The site addressed here sets two demands on a binder at once. It offers greasy and aromatic surface, from P69, F70, F85 and L107, and beside it lie acidic side chains, D43, D105 and E87, and a loop, G108 to A110, with exposed backbone polar groups. A binder has to bury the first without leaving the second unsatisfied. The target is a response regulator from an unclassified Mesorhizobium, possibly a single domain of it, and the binder is a nanobody of 112 residues. Structures and effects on binding alike are computed from models, and no experiment has tested them. Both chains are numbered sequentially, so the nanobody positions do not follow an antibody numbering scheme.

Target sequence: MIEDDLFIAMDVEYMVGECGCVPVGPVSNVEAGLSAVRQNDLDGAVLDVNLGDERVWPVADLLHEQGVPFILATGYSRVEVPERFKECQVLHKPLTEADLFAALDALGLARR

Starting nanobody: EVQLVESGGGLVQAGGSLRLSCVASGITGRLKVQAWYRQPPGNERDWVATIRDDRINYADSVKGRFTVSRDNAKNTLYLQMNSLEPEDTATYYCWDWPHFIWGQGTLVTVSS

A model of the two together, with the target as the first chain:
Amino acid sequence: MIEDDLFIAMDVEYMVGECGCVPVGPVSNVEAGLSAVRQNDLDGAVLDVNLGDERVWPVADLLHEQGVPFILATGYSRVEVPERFKECQVLHKPLTEADLFAALDALGLARR
Amino acid sequence: EVQLVESGGGLVQAGGSLRLSCVASGITGRLKVQAWYRQPPGNERDWVATIRDDRINYADSVKGRFTVSRDNAKNTLYLQMNSLEPEDTATYYCWDWPHFIWGQGTLVTVSS
């Protein structure tokens, strides 16, 4: 059985582990995110829209190019989400385990 | 270019069954994640079930009553719905990652 490798660009390592996925990260900036995506064979991702003072979009673009599904997390509304990602699943911070697990289930990633 | 077309909805009595179909056409790459969602009247779209490879995840509200299957030769995703109740009334949509597209939906109405 193959474990799911889940790239994380926010501080959810514990929750991801509780889901039965293997966390890759967390990272806190775009450069580190791009390196992690290039260096790993990923099954999915959880992305904070904001990585420090940067937007996550270059990392999201690379994941999309590789066919890796992802979940977006934001503090408020989806008004900042580019049109190309407007149909992505968006969770509002602060995240609960219930919301995160449901979102991962919907992407076929939860192991429990 | 990818299109998703749902069918099989209709009016059914409580306790009855329906089978929904989602035909995918215009496929130029792998379909990694396929899912069923539903939108009850006046409510937001809710996740129902997801298939990724041979792994199938169900929302708790439908476990044991709904079954997902797939016919790869026909690029068709199915949702078998048994023991239907009025709260299952909704427009049912299929969804595809990474294309971020929805079908037009098929209406299921469950009457008492």

In the starting model, the nanobody's W95, W97 and F100, all in CDR3, cover nonpolar target surface. T50, R52, R55 and N57, in CDR2, reach the acidic residues and the backbone of the 105 to 109 stretch. Each mutant below is compared with the parent, the best design up to that point.

The first mutant carries W to Y at position 97 and F to Y at position 100. In the parent, W97 lies against the target's V68, P69 and F70, while F100 contacts H64, F85 and C88. The double mutant is far inferior by the score, and the parent stays. Neither tyrosine is placed with confidence by the model. A likely reason is that each mutation puts a polar hydroxyl into a largely nonpolar contact, though the pair cannot say which one matters more.

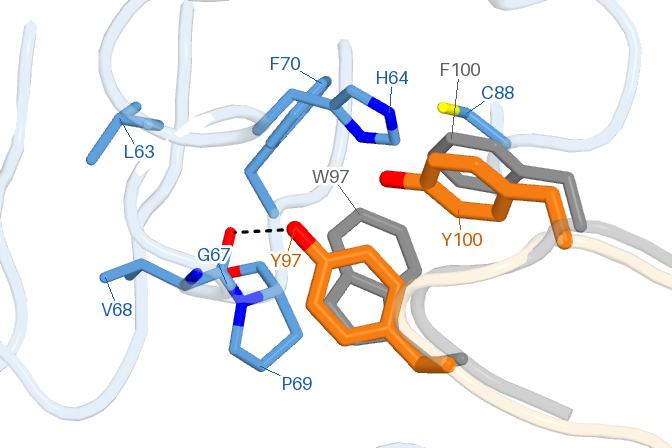
W to Y at position 97 and F to Y at position 100, with the old side chains in gray, the new ones in orange and target residues including H64, P69, F70 and C88 in blue. Each close-up shows one of several predicted models, with close polar atoms joined by dashes; some don't hold up in repeat predictions, and the text doesn't count them.

The next mutant makes only one of those changes, W to Y at position 97, which again replaces the indole that covers V68, P69 and F70. Alone, this mutation is inferior by the score, and W97 is retained. The tyrosine once more lacks a dependable position. The loss can be assigned to this residue, and it probably reflects the smaller ring and the added hydroxyl.

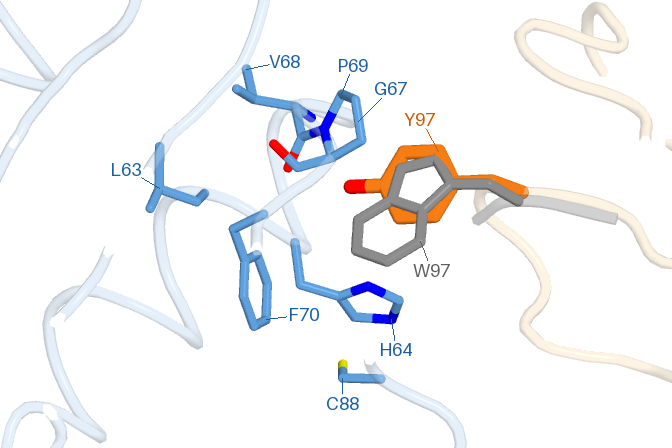
W to Y at position 97, shown near the target's H64, G67, V68, P69 and F70.

Attention moves to the charged side chains with K to R at position 32, in CDR1, and R to S at position 52, in CDR2. K32 hydrogen-bonds to the backbone of the target's G67. R52 does more: it forms a salt bridge with D43, hydrogen-bonds to the backbone of D43 and L107, and lies along G108 and L109. By the score this mutant is far inferior, and the parent is unchanged. The model places neither new residue reliably. Serine is short and uncharged, so it cannot replace the salt bridge to D43, which is the likelier source of the loss, although the two mutations are not separated.

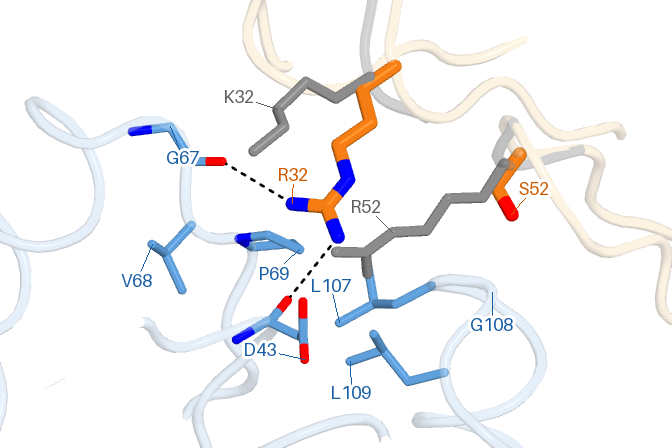
K to R at position 32 and R to S at position 52, shown with the target's D43, G67, L107, G108 and L109.

Another double mutant has R to N at position 55 and F to L at position 100. R55 pairs with the target's D4 and hydrogen-bonds to the backbone of G108 and L109, but it also sits close to R111, which has the same charge. F100 contacts H64, F85 and C88. The mutant is superior by the score and becomes the parent, with N55 and L100 carried forward. N55 makes only marginal contact with G108 and R112, L100 keeps F85 and C88, and W97 now reaches H64, while R52 loses its salt bridge with D43. Relief of the repulsion from R111 may contribute, but the gain belongs to the pair.

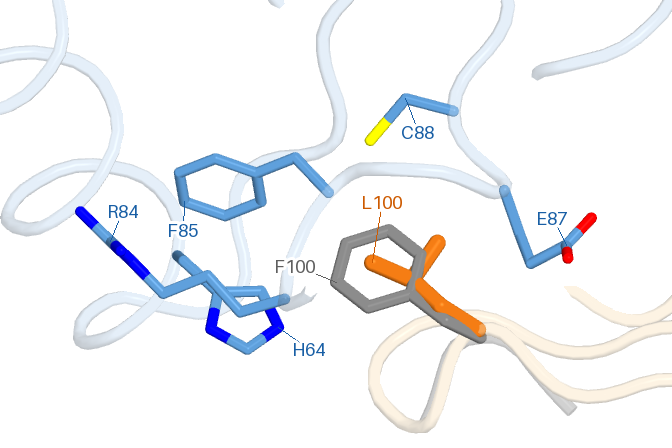
F to L at position 100, shown with the target's H64, R84, F85, E87 and C88.

The same two positions change again, N to W at 55 and L to Y at 100. In the parent, N55 has its slight contact with G108 and R112, and L100 rests on F85 and C88. This mutant proves far inferior by the score, so N55 and L100 remain. Neither aromatic residue settles into a trustworthy position. The bulk of tryptophan and the hydroxyl of tyrosine are both plausible causes, and the data do not divide the blame.

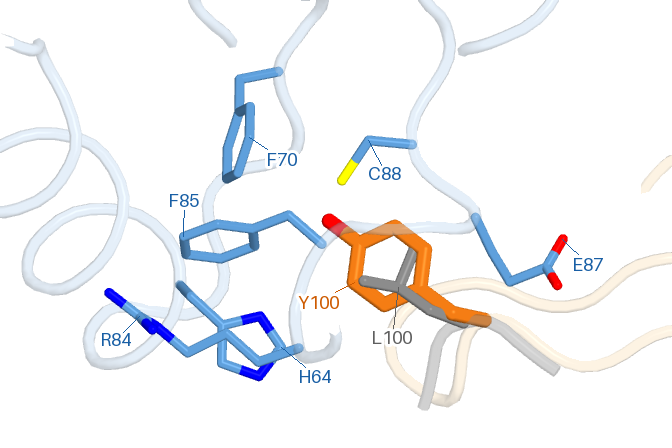
L to Y at position 100, shown with the target's H64, F70, F85, E87 and C88.

R to P at position 30 alters a CDR1 residue that has no lasting contact with the target. The single mutant is superior by the score, and P30 joins the parent. Proline does not touch the target either. Elsewhere, K32 regains its hydrogen bond to the backbone of G67, W97 gains G67 and L100 gains E87, whereas R52 loses its packing against D43 and W97 leaves F70. These mixed shifts do not explain the gain; proline's stiffer backbone may help to hold the loop, but that is only an inference.

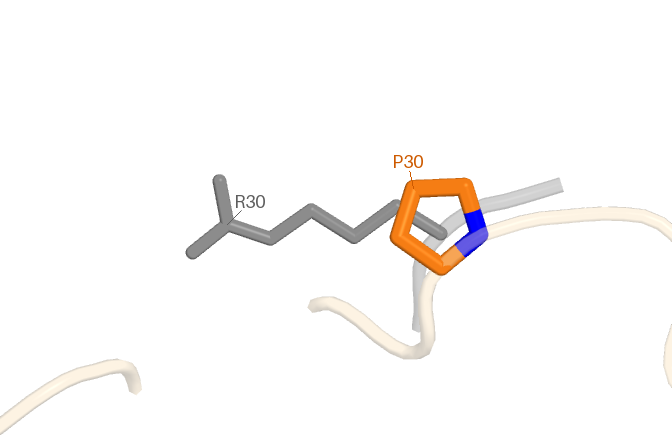
R to P at position 30, with no target residue close enough to be drawn.

Next come N to T at position 55 and W to F at position 95. The parent's N55 now hydrogen-bonds to the backbone of G108, and W95 hydrogen-bonds to the backbone of E87. The mutant is on a par with the parent by the score, and the parent is kept. T55 only grazes G108, and F95 lies against E87 without the hydrogen bond, as phenylalanine has no polar group to offer. T50 gains contacts with L107 and G108, and R52 exchanges its hydrogen bonds to the backbone of D43 and L107 for a salt bridge with D4, so gains may offset losses.

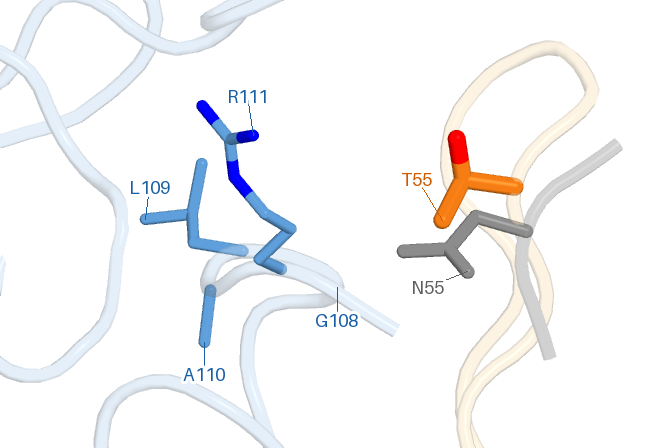
N to T at position 55, shown with the target's G108, L109, A110 and R111.

A to L at position 35 is then combined with W to Y at position 97. A35, in CDR1, has no steady contact with the target, while W97 covers H64, G67, V68 and P69. The combination is far inferior by the score, and the parent stands. No firm placement emerges for either new side chain. The tyrosine is a likely contributor, since the same mutation alone is unfavorable in the starting design, but the added bulk of leucine may also do harm.

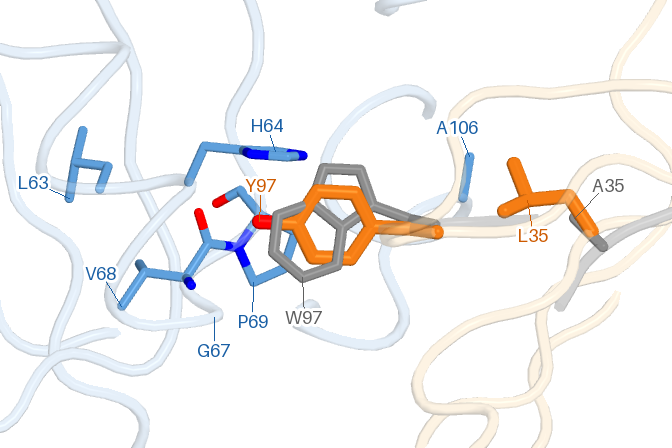
A to L at position 35 and W to Y at position 97, laid onto the parent's pose, with the target's H64, G67, V68, P69 and A106.

The following mutant pairs V to L at position 33 with L to T at position 100. V33 lies against the target's L107, and L100 against F85, E87 and C88. It is inferior by the score, so both parent residues are retained. L33 keeps L107 and adds P69, but T100 has only faint contact with H64 and E87, and W95 loses its hydrogen bond to the backbone of E87. Threonine is smaller and more polar than leucine, which probably explains the lost cover over F85 and C88.

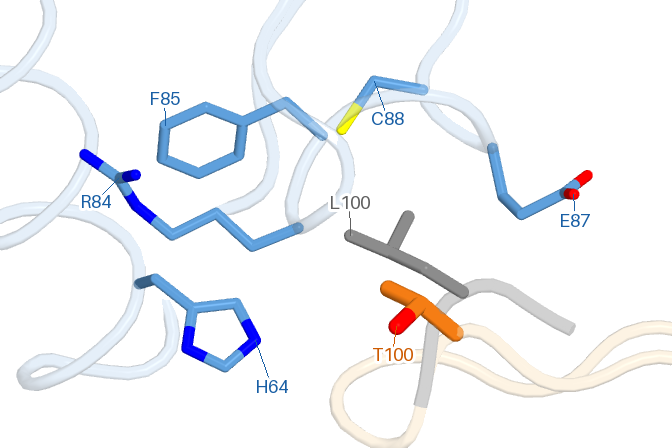
L to T at position 100, shown with the target's H64, F85, E87 and C88.

D to R at position 54 and W to F at position 97 come together next. D54, in CDR2, has no steady partner on the target; W97 again spans H64, G67, V68 and P69. This mutant is superior by the score, and R54 and F97 enter the parent. R54 is equally without a partner, and F97 keeps all four of the tryptophan's contacts. Y37 gains a hydrogen bond to the target's Q89, while K32 loses the one to the backbone of G67. Phenylalanine stays aromatic without tyrosine's hydroxyl, which may be why it is accepted, but the gain cannot be divided between the two mutations.

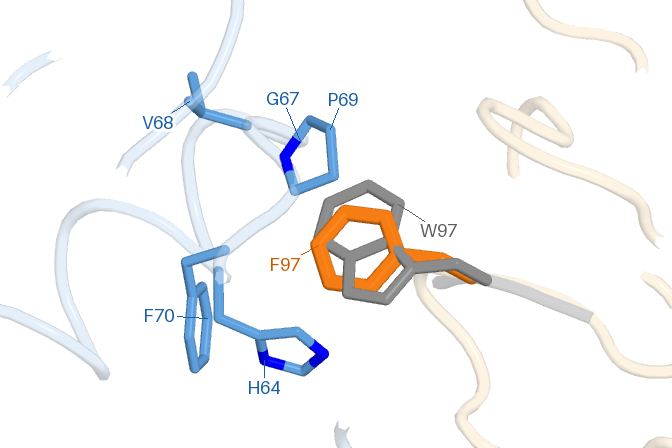
W to F at position 97, shown with the target's H64, G67, V68, P69 and F70.

Two asparagines of CDR2 change in the next mutant, N to V at position 55 and N to M at position 57. N55 hydrogen-bonds to the backbone of G108, and N57 does the same to D105 while also packing against it. The outcome is inferior by the score, and the asparagines stay. V55 still touches G108 and M57 still touches D105, but both hydrogen bonds are gone. Nonpolar side chains cannot satisfy those backbone groups, a probable reason for the loss.

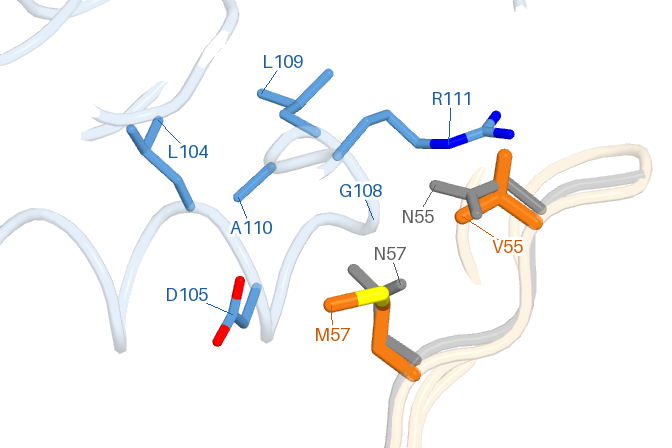
N to V at position 55 and N to M at position 57, shown with the target's D105, G108, L109 and A110.

At the tip of CDR3, P to I at position 98 accompanies H to N at position 99. P98 hydrogen-bonds through its own backbone to the target's H64, and H99 has no steady contact. The mutant is superior by the score, and I98 and N99 become part of the parent. I98 gives up the hydrogen bond and packs against G67, while N99 remains free of the target. R52 recovers its salt bridge with D43 and T50 gains G108, although K32 loses G67, V33 loses P69 and Y37 loses Q89. The restored charge pairing may help; how either mutation would bring it about is not evident.

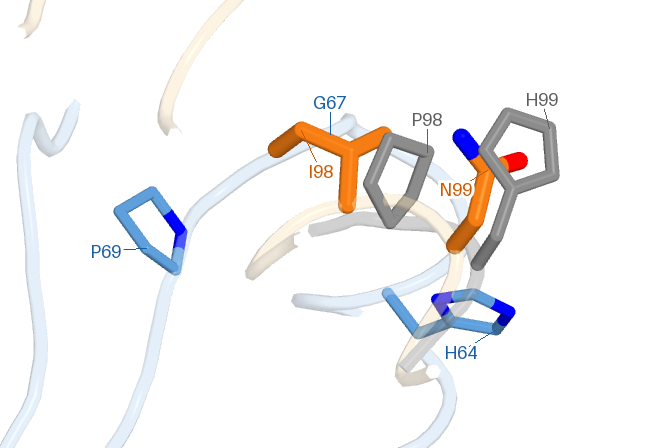
P to I at position 98 and H to N at position 99, shown with the target's H64, G67 and P69.

CDR2 is altered again with T to S at position 50 and N to R at position 57. T50 hydrogen-bonds to the backbone of A106 and packs against A106 and G108; N57 hydrogen-bonds to the backbone of D105 and L109. By the score the mutant is inferior, and the parent persists. S50 keeps A106 but not G108, which fits the loss of a methyl group. R57 gains a salt bridge with D105, yet it forfeits both backbone hydrogen bonds and lies near the like-charged R111. V33 gains P69 and L107, and N55 loses A110.

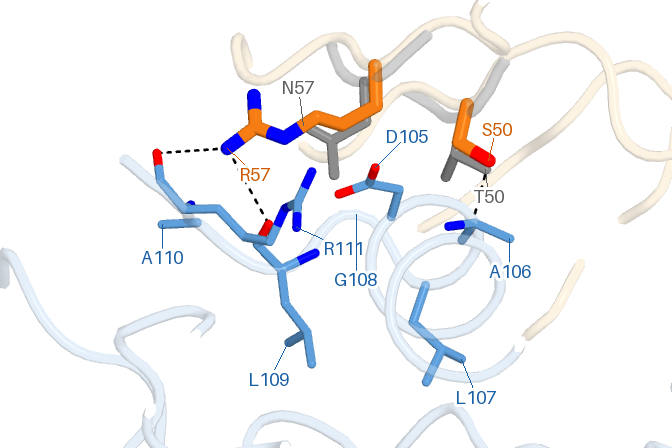
T to S at position 50 and N to R at position 57, shown with the target's D105, A106, G108, L109 and R111.

K to N at position 32 is tested by itself. In the current parent, K32 no longer has a lasting contact with the target. The mutant is equivalent to the parent by the score and is not adopted. N32 is just as detached, which is consistent with the lack of effect.

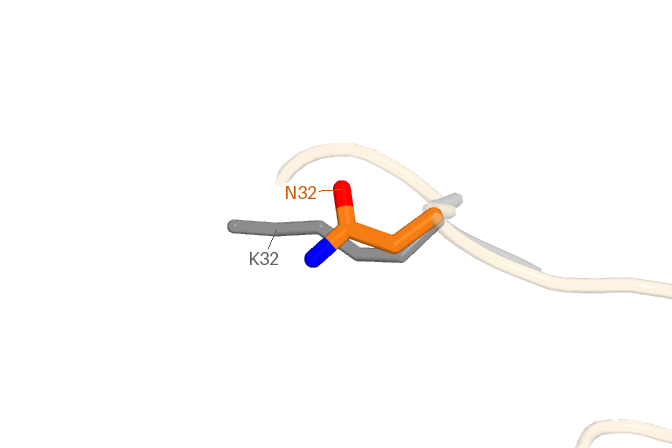
K to N at position 32, with no target residue close enough to be drawn.

The same K to N at position 32 then appears with D to G at position 53, a CDR2 residue that also has no steady target contact. Again the score barely distinguishes mutant from parent, so neither mutation is carried forward. N32 and G53 both stay clear of the target, and removing the aspartate's charge there has no visible cost.

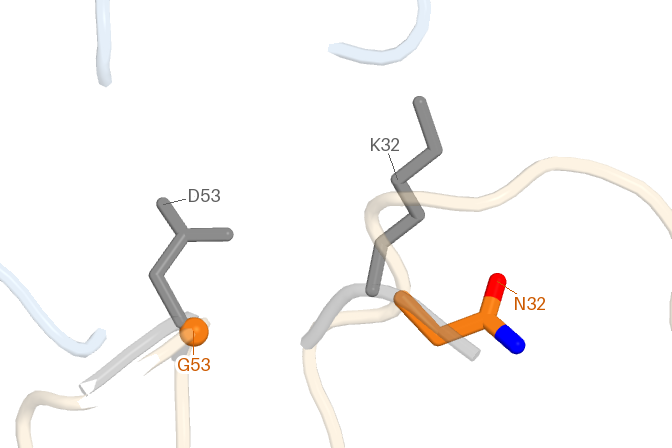
K to N at position 32 and D to G at position 53, with no target residue close enough to be drawn.

V to Y at position 33 enlarges a CDR1 side chain that makes only light contact with the target's P69 and L107. This single mutant is far inferior by the score, and V33 stays. Y33 does pack against P69, but its neighbors suffer: R52 leaves D43 and pairs with D4, N55 loses A110 and N57 loses its packing on D105. The larger ring probably crowds this part of the interface.

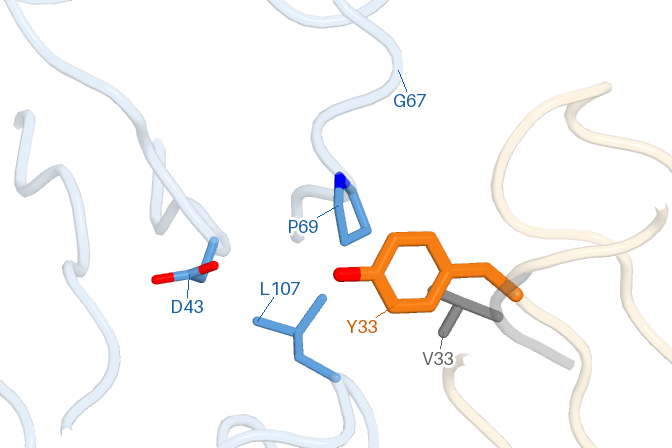
V to Y at position 33, shown with the target's D43, G67, P69 and L107.

N to R at position 55 and F to L at position 97 form another pair. N55 hydrogen-bonds to the backbone of G108 and touches A110, and F97 now rests on P69, I71, A106 and L107. The pair is far inferior by the score, and the parent holds. The model commits to no position for either residue. Arginine brings positive charge back toward R111, and leucine lacks an aromatic ring; either could be responsible.

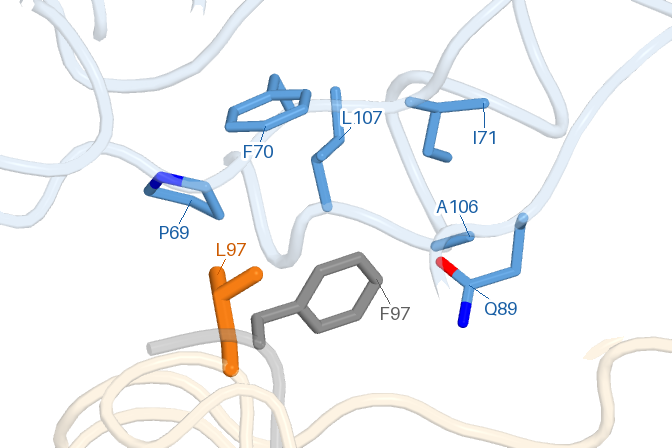
F to L at position 97, laid onto the parent's pose, with the target's P69, I71, A106 and L107.

In the next mutant, F to I at position 97 joins I to L at position 98. F97 holds the same four residues, and I98 packs against G67. The result is far inferior by the score, leaving the parent in place. Both new side chains lack a credible placement. Loss of the aromatic ring at 97 is the likelier cause, though the change at 98 cannot be excluded.

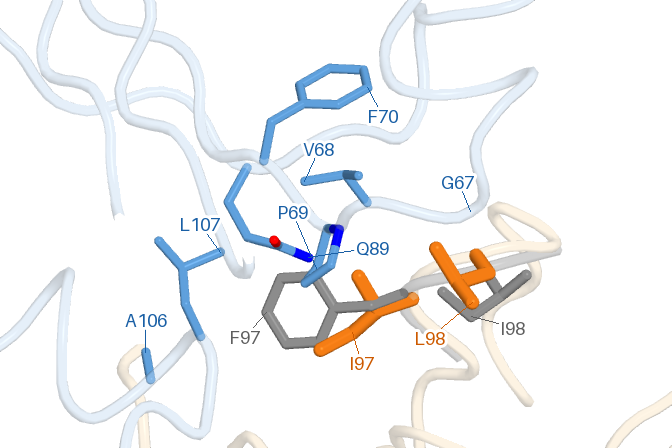
F to I at position 97 and I to L at position 98, laid onto the parent's pose, with the target's G67, P69, A106 and L107.

F to Q at position 97 is paired with I to M at position 98, altering the same contacts with P69, I71, A106 and L107 and with G67. This mutant too is far inferior by the score, and the parent is retained. M98 keeps G67, but Q97 holds only P69, and contacts of Y37, N55 and W95 with Q89, A110 and C88 disappear. A polar amide is poorly suited to the nonpolar surface that F97 covers, which probably accounts for much of the loss.

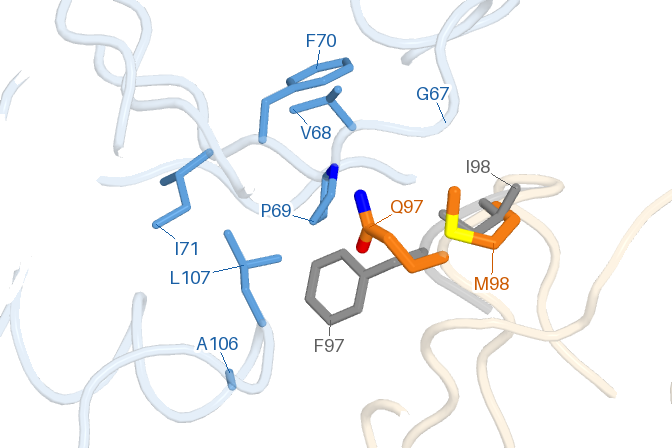
F to Q at position 97 and I to M at position 98, shown with the target's G67, P69, I71, A106 and L107.

The best design is therefore the parent that gained I98 and N99. It differs from the start by P30, R54, N55, F97, I98, N99 and L100, is far superior to it by the score, and has a confidently modeled interface.

Best nanobody: EVQLVESGGGLVQAGGSLRLSCVASGITGPLKVQAWYRQPPGNERDWVATIRDRNINYADSVKGRFTVSRDNAKNTLYLQMNSLEPEDTATYYCWDFINLIWGQGTLVTVSS

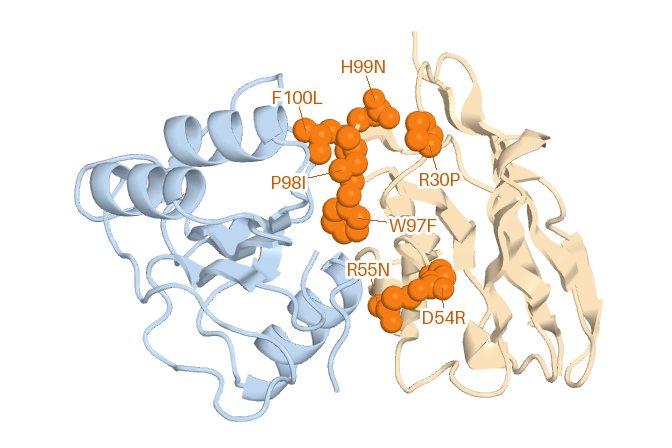
The whole complex, with the target in pale blue, the nanobody in pale orange and the side chains that differ from the start as orange spheres.

For this target, the predictions favor a nonpolar CDR3 combined with a polar CDR2. Position 97 needs an aromatic side chain without a hydroxyl, to cover P69, I71, A106 and L107: tryptophan and phenylalanine serve, tyrosine alone is unfavorable, and leucine, isoleucine and glutamine appear only in losing pairs. Position 100 suits leucine against F85 and C88, while tyrosine and threonine there occur only in mutants that lose. Isoleucine at 98 arrives in a favorable pair, so its own share is unknown. In CDR2, the predictions favor asparagine at 55 and 57 and threonine at 50, which hydrogen-bond to the target's backbone, and arginine at 52, which pairs with D43; the evidence at all four comes from paired mutations. Arginine at 55 or 57 comes near the target's R111 and is best avoided. Position 33 should stay small, since tyrosine is clearly costly there. Away from the contacts, proline at 30 helps on its own for reasons the model does not show, and position 32 tolerates asparagine. W47 and W102 also contact the target, but they are never varied, so their importance remains an open question.